# Shaping a minibinder for a DeoR-type HTH protein

The target is an HTH deoR-type domain-containing protein from Bacillota. Its site combines a largely hydrophobic helical face with a loop bearing positive charges.

Target sequence: MAKNMTPSERRETILNVLCKRRQDTIANLAHEFDVSVRTIKYDIEELTLAHPIETIRGRYGGGVKVADGYYIGRKYLKPNQQELLKRLSEQLTDEDKAVMDSILRDFAL

Starting minibinder, 75 residues: SPTKEELIALAHDIFDSRARYEIREVRRRMRAEGKPGSEEERREIREIRERVRRQRDALIGILVRIVDRLEAEAQ

Co-folded model of the target and the binder:
Amino acid sequence: MAKNMTPSERRETILNVLCKRRQDTIANLAHEFDVSVRTIKYDIEELTLAHPIETIRGRYGGGVKVADGYYIGRKYLKPNQQELLKRLSEQLTDEDKAVMDSILRDFAL
Amino acid sequence: SPTKEELIALAHDIFDSRARYEIREVRRRMRAEGKPGSEEERREIREIRERVRRQRDALIGILVRIVDRLEAEAQ
């Protein structure tokens, strides 16, 4: 039951849920975790500090989504690696550039 | 500037980690479907390893060619 979770445990569970569903509403999360909408909003604010979470304004009380392509456990380029490959991509043309650009799309956030 | 060895290590690091992730997801799905250890599971894992190896080797080839060109220009 969600009532026995620490705030940290709840936030980790919210992140896992969002990565699985890709998006959800604040209202649905509040219902599932048996907490207030205000509590979920604070949780989302905290998660956004370290994870690529976006807030969606909308007709149903607002929502949240994870960035396209973001998955927990999936390795992504570190910032310095991403910048290095971007610089090298400027040296490429034709098929090599297409391959590098595909890799950058798959592994950069 | 990075060496060939550093670039090759980068390619191995990111692609090997992606393969481990995808294989773990296949195994999780197969267990949920009651098929752990099935031939279907083994086939999917082989396909992941083959695809990831091809992608990694393609990146390595690109990176080595860049470094070789830059070293030749410095001579």
């Amino acid at each position: 039951m969600a009532k026995n979770m620490t705030p940290s445990e709840r936030r980790e569970t919210i992140l896992n849920v969002l990565c699985k569903r890709r998006q959800d509403t604040i209202a649905n999360l509040a219902h599932e975790f048996d907490v207030s909408v205000r509590t979920i909003k604070y949780d989302i604010e905290e998660l956004t500090l370290a994870h690529p979470i976006e807030t969606i304004r909308g007709r149903y009380g607002g929502g949240v989504k994870v960035a396209d392509g973001y998955y927990i456990g999936r390795k992504y380029l570190k910032p310095n690696q991403q910048e290095l490959l971007k610089r090298l991509s400027e040296q490429l043309t034709d098929e090599d550039k297409a391959v590098m650009d595909s890799i950058l799309r798959d592994f950069a956030l | 500037s990075p060496t060939k060895e550093e670039l090759i290590a980068l390619a191995h690091d990111i692609f090997d980690s992606r393969a481990r992730y995808e294989i773990r997801e296949v195994r999780r799905r197969m267990r949920a479907e009651g098929k752990p250890g099935s031939e279907e599971e083994r086939r999917e894992i082989r396909e992941i390893r083959e695809r990831v190896r091809r992608q990694r080797d393609a990146l390595i080839g690109i990176l080595v060619r860049i470094v070789d060109r830059l070293e030749a220009e410095a001579q």

The structures and binding effects described here are all computer predictions, not measurements. Each variant edits the binder and is compared with the parent sequence, the best design so far. Edits carry forward only where stated.

## The helical face and neighbouring loop

Problem. What does I62→V do in binder helix 2?

Solution. Computed binding goes up, and this variant becomes the parent sequence. Valine meets the same target residues as isoleucine, L92, D96 and V99, while binder I66 trades target L88 for Q91. The smaller side chain may let the helix settle differently.

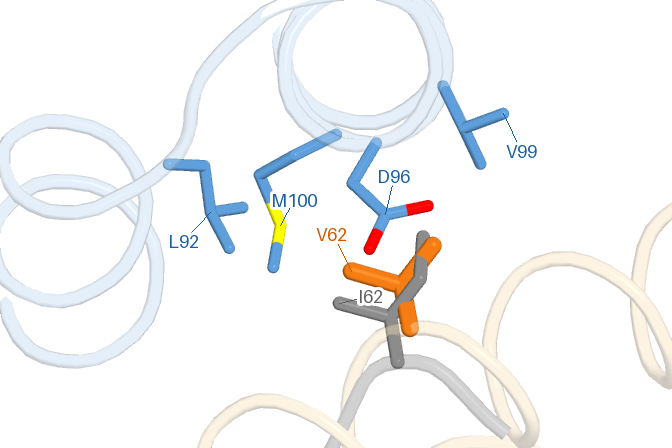
I62→V, with the old side chain gray, the new one orange, and target L92, D96, V99 and M100 blue. These views use one predicted model apiece and draw its polar contacts as dashes; the discussion ignores those that don't recur across predictions.

Problem. How does Y21→V/L59→V, one edit in each helix, fare?

Solution. Computed binding drops sharply. In the parent sequence, Y21 lies against target G73 and R74, and L59 against target M100 and I103. The variant cannot be placed reliably; valine may be too short at either position or both.

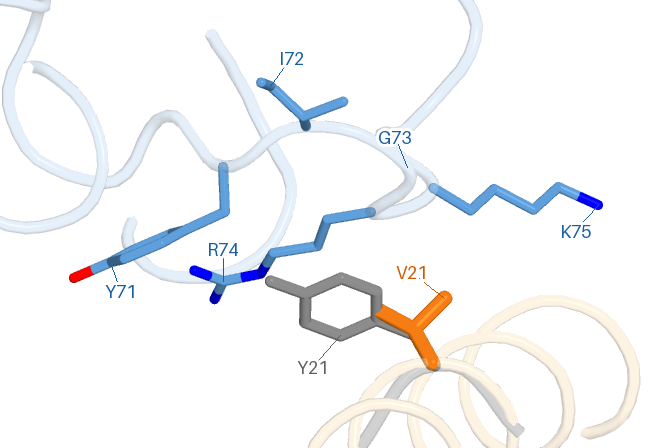
Y21→V overlaid on the earlier pose, beside target residues Y71 through K75.

Problem. What follows from L63→A/R69→E in helix 2?

Solution. Computed binding goes down. L63 grazes target L85, L88 and M100, and R69 hydrogen-bonds to the backbone of target Q91. Neither replacement holds a steady contact, so either loss could matter.

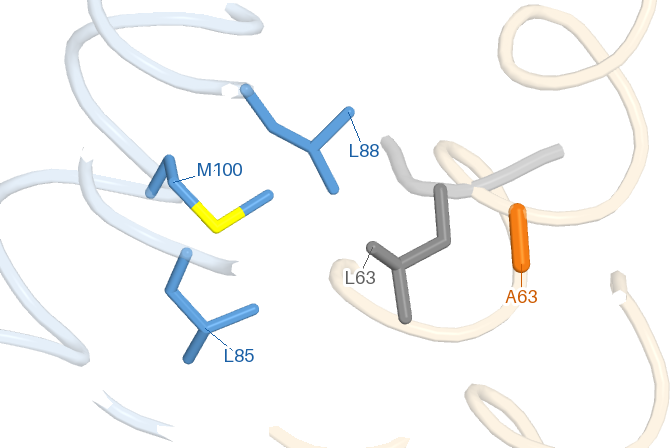
L63→A near target L85, L88 and M100.

## Helix 1 along the target loop

Problem. How does S17→K affect the interface?

Solution. It sends computed binding far down. Lysine, like serine, touches target K75, but it brings positive charge near target K78, and binder D13 loses its salt bridge to target K75. Repulsion is a likely cause.

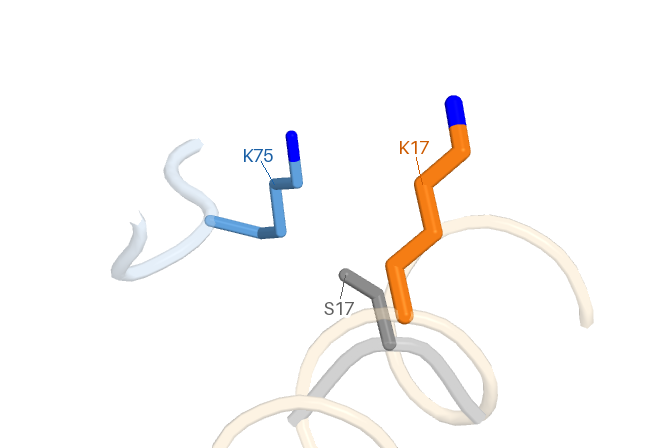
S17→K beside target K75.

Problem. What happens with R18→D/A58→I, spanning both helices?

Solution. Computed binding falls steeply, and no dependable pose emerges. The parent's R18 touches target R74 and F107, hydrogen-bonds to the target backbone and pairs with target D106, which aspartate might repel. A58 only brushes target V99, but the two effects cannot be separated.

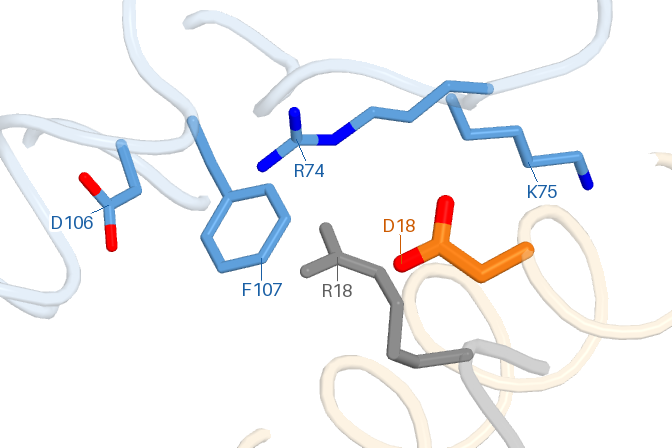
R18→D with target R74, K75, D106 and F107.

Problem. What is the effect of Y21→E?

Solution. There is a large drop in computed binding. Tyrosine rests on target G73 and R74, whereas the glutamate variant has no reliable placement. Even beside a positive loop, negative charge apparently cannot replace a ring.

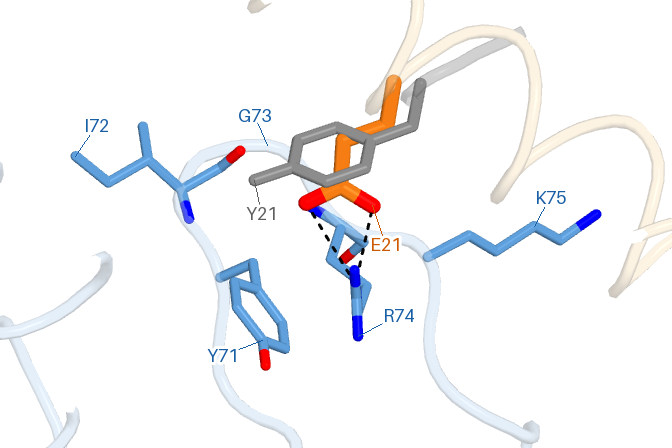
Y21→E beside target residues Y71 through K75.

Problem. Further along helix 1, what does R24→V do?

Solution. Computed binding goes down a long way. Arginine merely skims target G73; valine meets target V17, E32 and F33 in a shifted pose. Binder D13, R18 and Y21 each lose a loop contact, which probably outweighs the new packing.

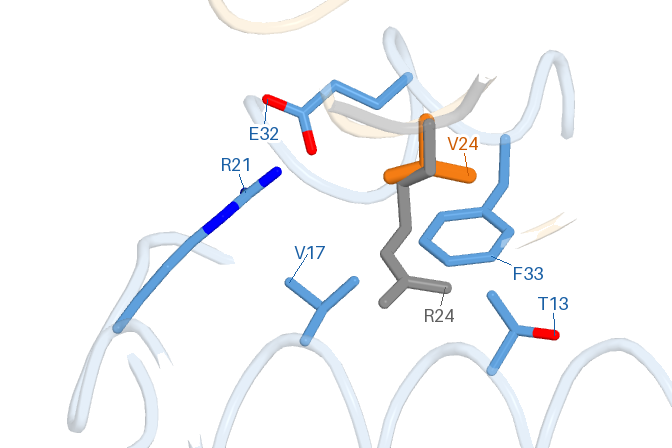
R24→V with the old binder overlaid on the new pose, near target V17, E32 and F33.

Problem. How does F15→V/Y21→W compare with the parent sequence?

Solution. Computed binding is essentially unchanged, and the edits are not kept. Tryptophan retains target G73 and R74, adding Y71 and a hydrogen bond to the I72 backbone. Valine keeps target F107 but loses I103, and binder R18 loses its salt bridge. Gains and losses may cancel.

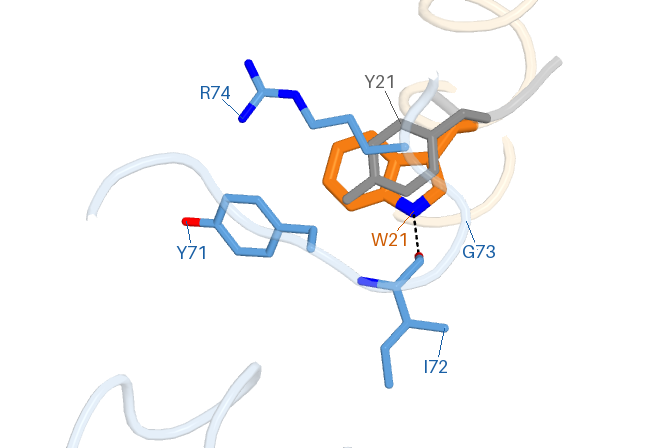
Y21→W with target Y71, I72, G73 and R74.

## The target's hydrophobic helices

Problem. What comes of L59→M/I66→L in helix 2?

Solution. Computed binding rises, and both edits join the parent sequence. Position 59 keeps target I103 and trades M100 for L85; position 66 keeps target L92 and trades Q91 for L88. Binder L7, L63 and L70 also gain contacts. The hydrophobic surfaces seem to fit better, though neither edit can be credited alone.

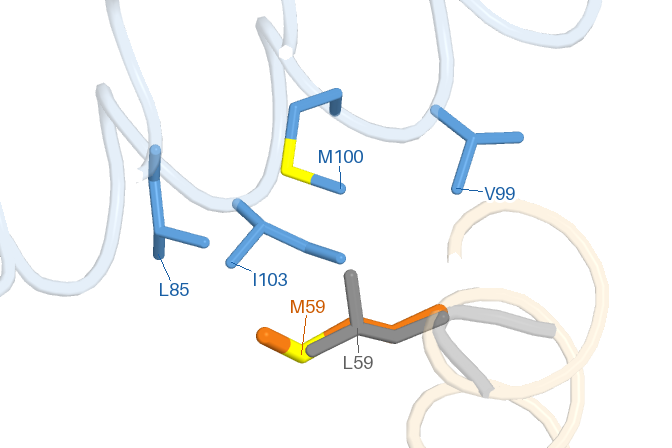
L59→M among target L85, V99, M100 and I103.

Problem. What does F15→K/R69→Y do across the two helices?

Solution. Computed binding plunges, leaving no trustworthy pose. The edits remove a ring that lies on target I103 and F107, and an arginine bonded to the target Q91 backbone. Burying lysine's charge is probably costly, but either edit could contribute.

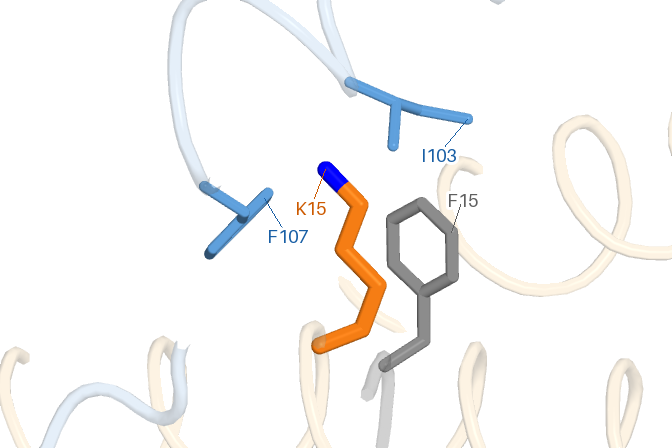
F15→K beside target I103 and F107.

Problem. How does V52→L in helix 2 turn out?

Solution. Computed binding goes up, making this the parent sequence. Valine has no steady contact, while leucine just reaches target F107. Elsewhere, binder S17 gains hydrogen bonds to the target R74 backbone, binder D13 swaps its salt bridge for a hydrogen bond to target Q81, and binder L7 and L10 lose some packing. Leucine's light touch alone hardly explains the gain.

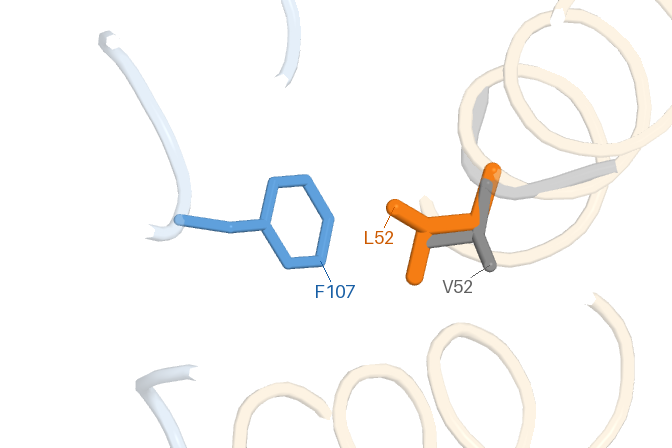
V52→L near target F107, with the old binder overlaid on the new pose.

## Across the loop and helices

Problem. What happens with R18→P in helix 1?

Solution. Computed binding goes down sharply. Arginine bonds to the target K75 backbone, lies against target F107 and pairs with target D106; proline only grazes target R74. Binder S17 also loses a backbone hydrogen bond, and proline may distort the helix.

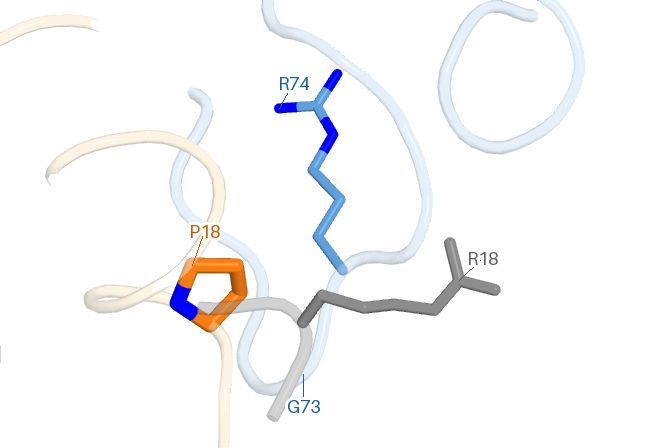
R18→P near target G73 and R74, with the old binder overlaid on the new pose.

Problem. What does Y21→F, which removes a hydroxyl, do?

Solution. It lowers computed binding. The ring still meets target G73 and R74 but no longer K75, suggesting that tyrosine's extra reach or polarity helps.

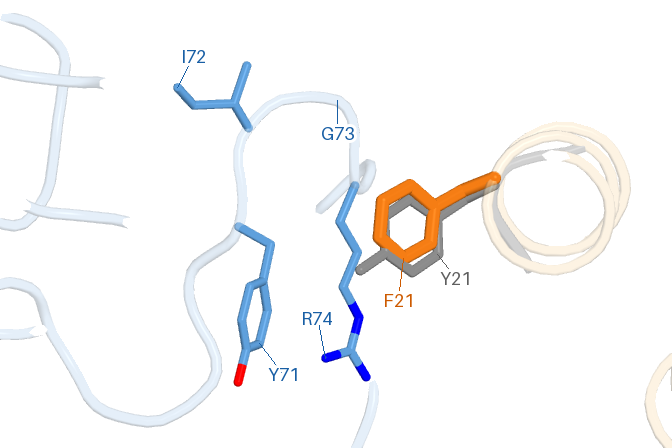
Y21→F beside target residues Y71 through R74, with the old binder overlaid on the new pose.

Problem. How does L7→V/M59→Y, one edit per helix, fare?

Solution. Computed binding falls a long way. Position 7 loses its faint contact with target L84 and L88. Tyrosine keeps target M100 and I103 and adds L85, yet binder R18 loses its salt bridge. The ring may be too bulky, though its effect is not isolated.

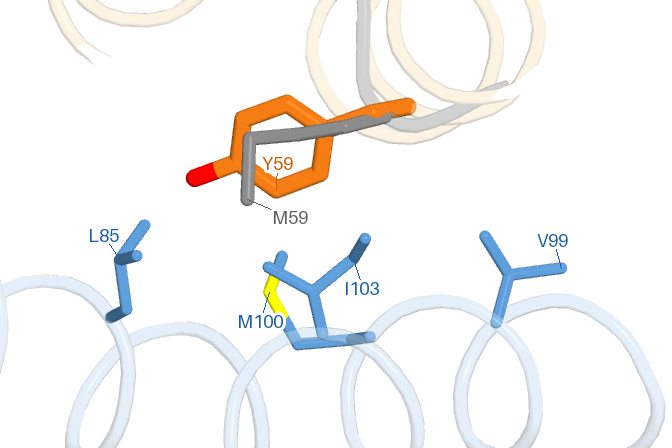
M59→Y among target L85, V99, M100 and I103.

Problem. What follows from L63→Y in helix 2?

Solution. Computed binding declines. Position 63 switches from target M100 to L88, and binder D13 and S17 lose their hydrogen bonds, although D13 regains its salt bridge. The larger side chain may alter how the whole binder sits.

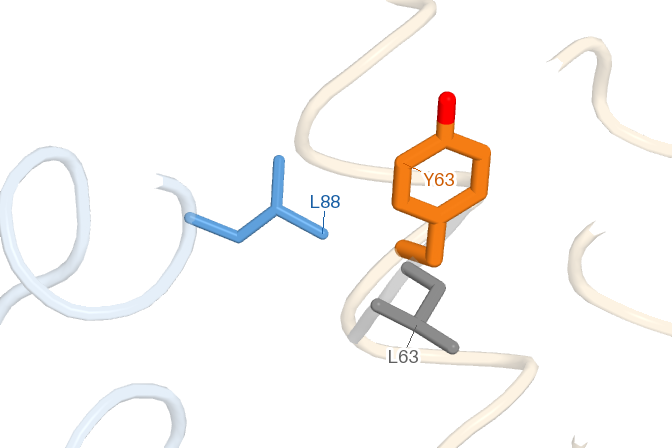
L63→Y beside target L88, with the old binder overlaid on the new pose.

Problem. In the same helix, what does M59→Y/R69→H do?

Solution. The pair takes computed binding far down. Tyrosine again adds target L85, while histidine loses arginine's bond to the target Q91 backbone. Binder D13 and S17 lose hydrogen bonds too. Both variants with Y59 fare badly, which casts suspicion on it without proving it responsible.

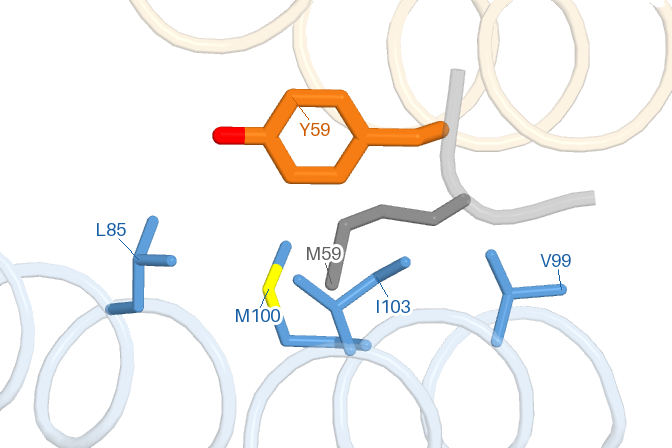
M59→Y with target L85, V99, M100 and I103.

## Around target F107

Problem. What is the effect of R18→A in helix 1?

Solution. Computed binding goes down. Alanine still touches target F107 but cannot reproduce arginine's links to target K75 and D106, which probably accounts for the loss.

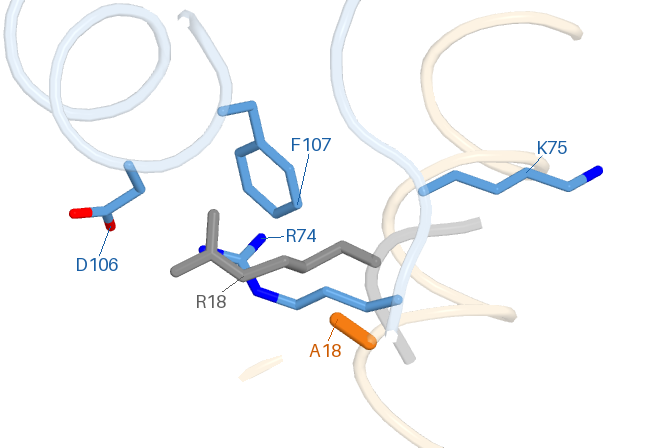
R18→A with target R74, K75, D106 and F107.

Problem. And what does R18→T do?

Solution. Computed binding drops steeply. Threonine loses the same polar links and only brushes target R74 and F107. Its branched side chain suits a helix less well than alanine's methyl group, which may explain the larger penalty.

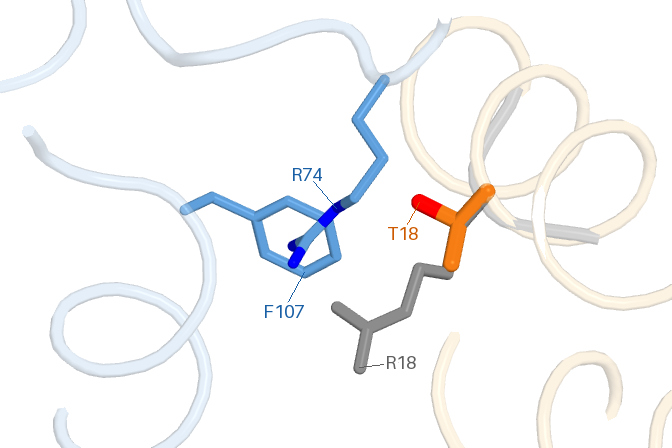
R18→T near target R74 and F107, with the old binder overlaid on the new pose.

Problem. One turn earlier, how does F15→L fare?

Solution. This edit brings computed binding down. Leucine keeps target F107 but loses I103, and binder D13 and S17 lose hydrogen bonds despite added packing elsewhere. Phenylalanine seems to span the two target side chains as neither leucine nor valine does.

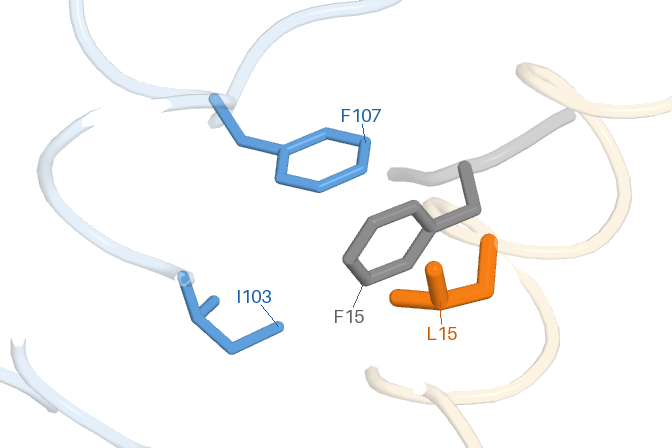
F15→L beside target I103 and F107.

## The whole interface

The best design carries V52→L/L59→M/I62→V/I66→L. Its computed binding is far above that of the start, and its interface is predicted with confidence.

Final sequence: SPTKEELIALAHDIFDSRARYEIREVRRRMRAEGKPGSEEERREIREIRERLRRQRDAMIGVLVRLVDRLEAEAQ

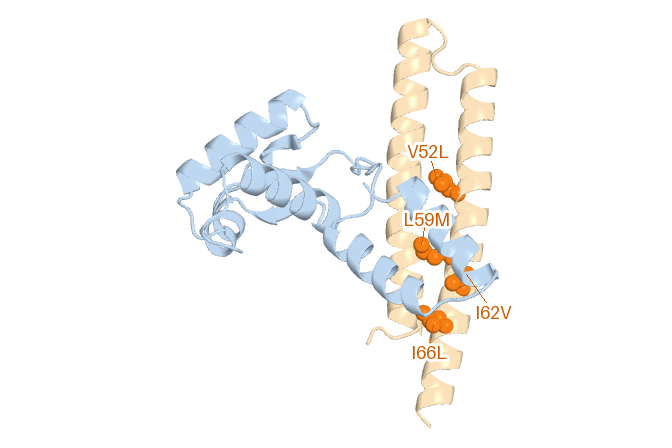
The final complex, with the target pale blue, the binder pale orange and side chains that differ from the start as orange spheres.

On binder helix 1, the predictions favor phenylalanine at 15 across target I103 and F107, and arginine at 18 linking the target's K75 backbone to D106. Along the target loop they favor a small serine at 17 and tyrosine at 21, where tryptophan remains a possibility.

On helix 2, they favor aliphatic side chains fitted to the target's hydrophobic face: leucine at 52, valine at 62, leucine at 63, and methionine at 59 together with leucine at 66. Binder R65 and R69 supply polar links to target D96 and Q91, though neither is tested alone.

The predictions argue against lysine at 17, acid at 21, valine at 24, tyrosine at 63 and probably 59, and giving up arginine at 18. Extra hydrophobic contact appears to help only when helix 1 keeps its hold on the loop and on target D106.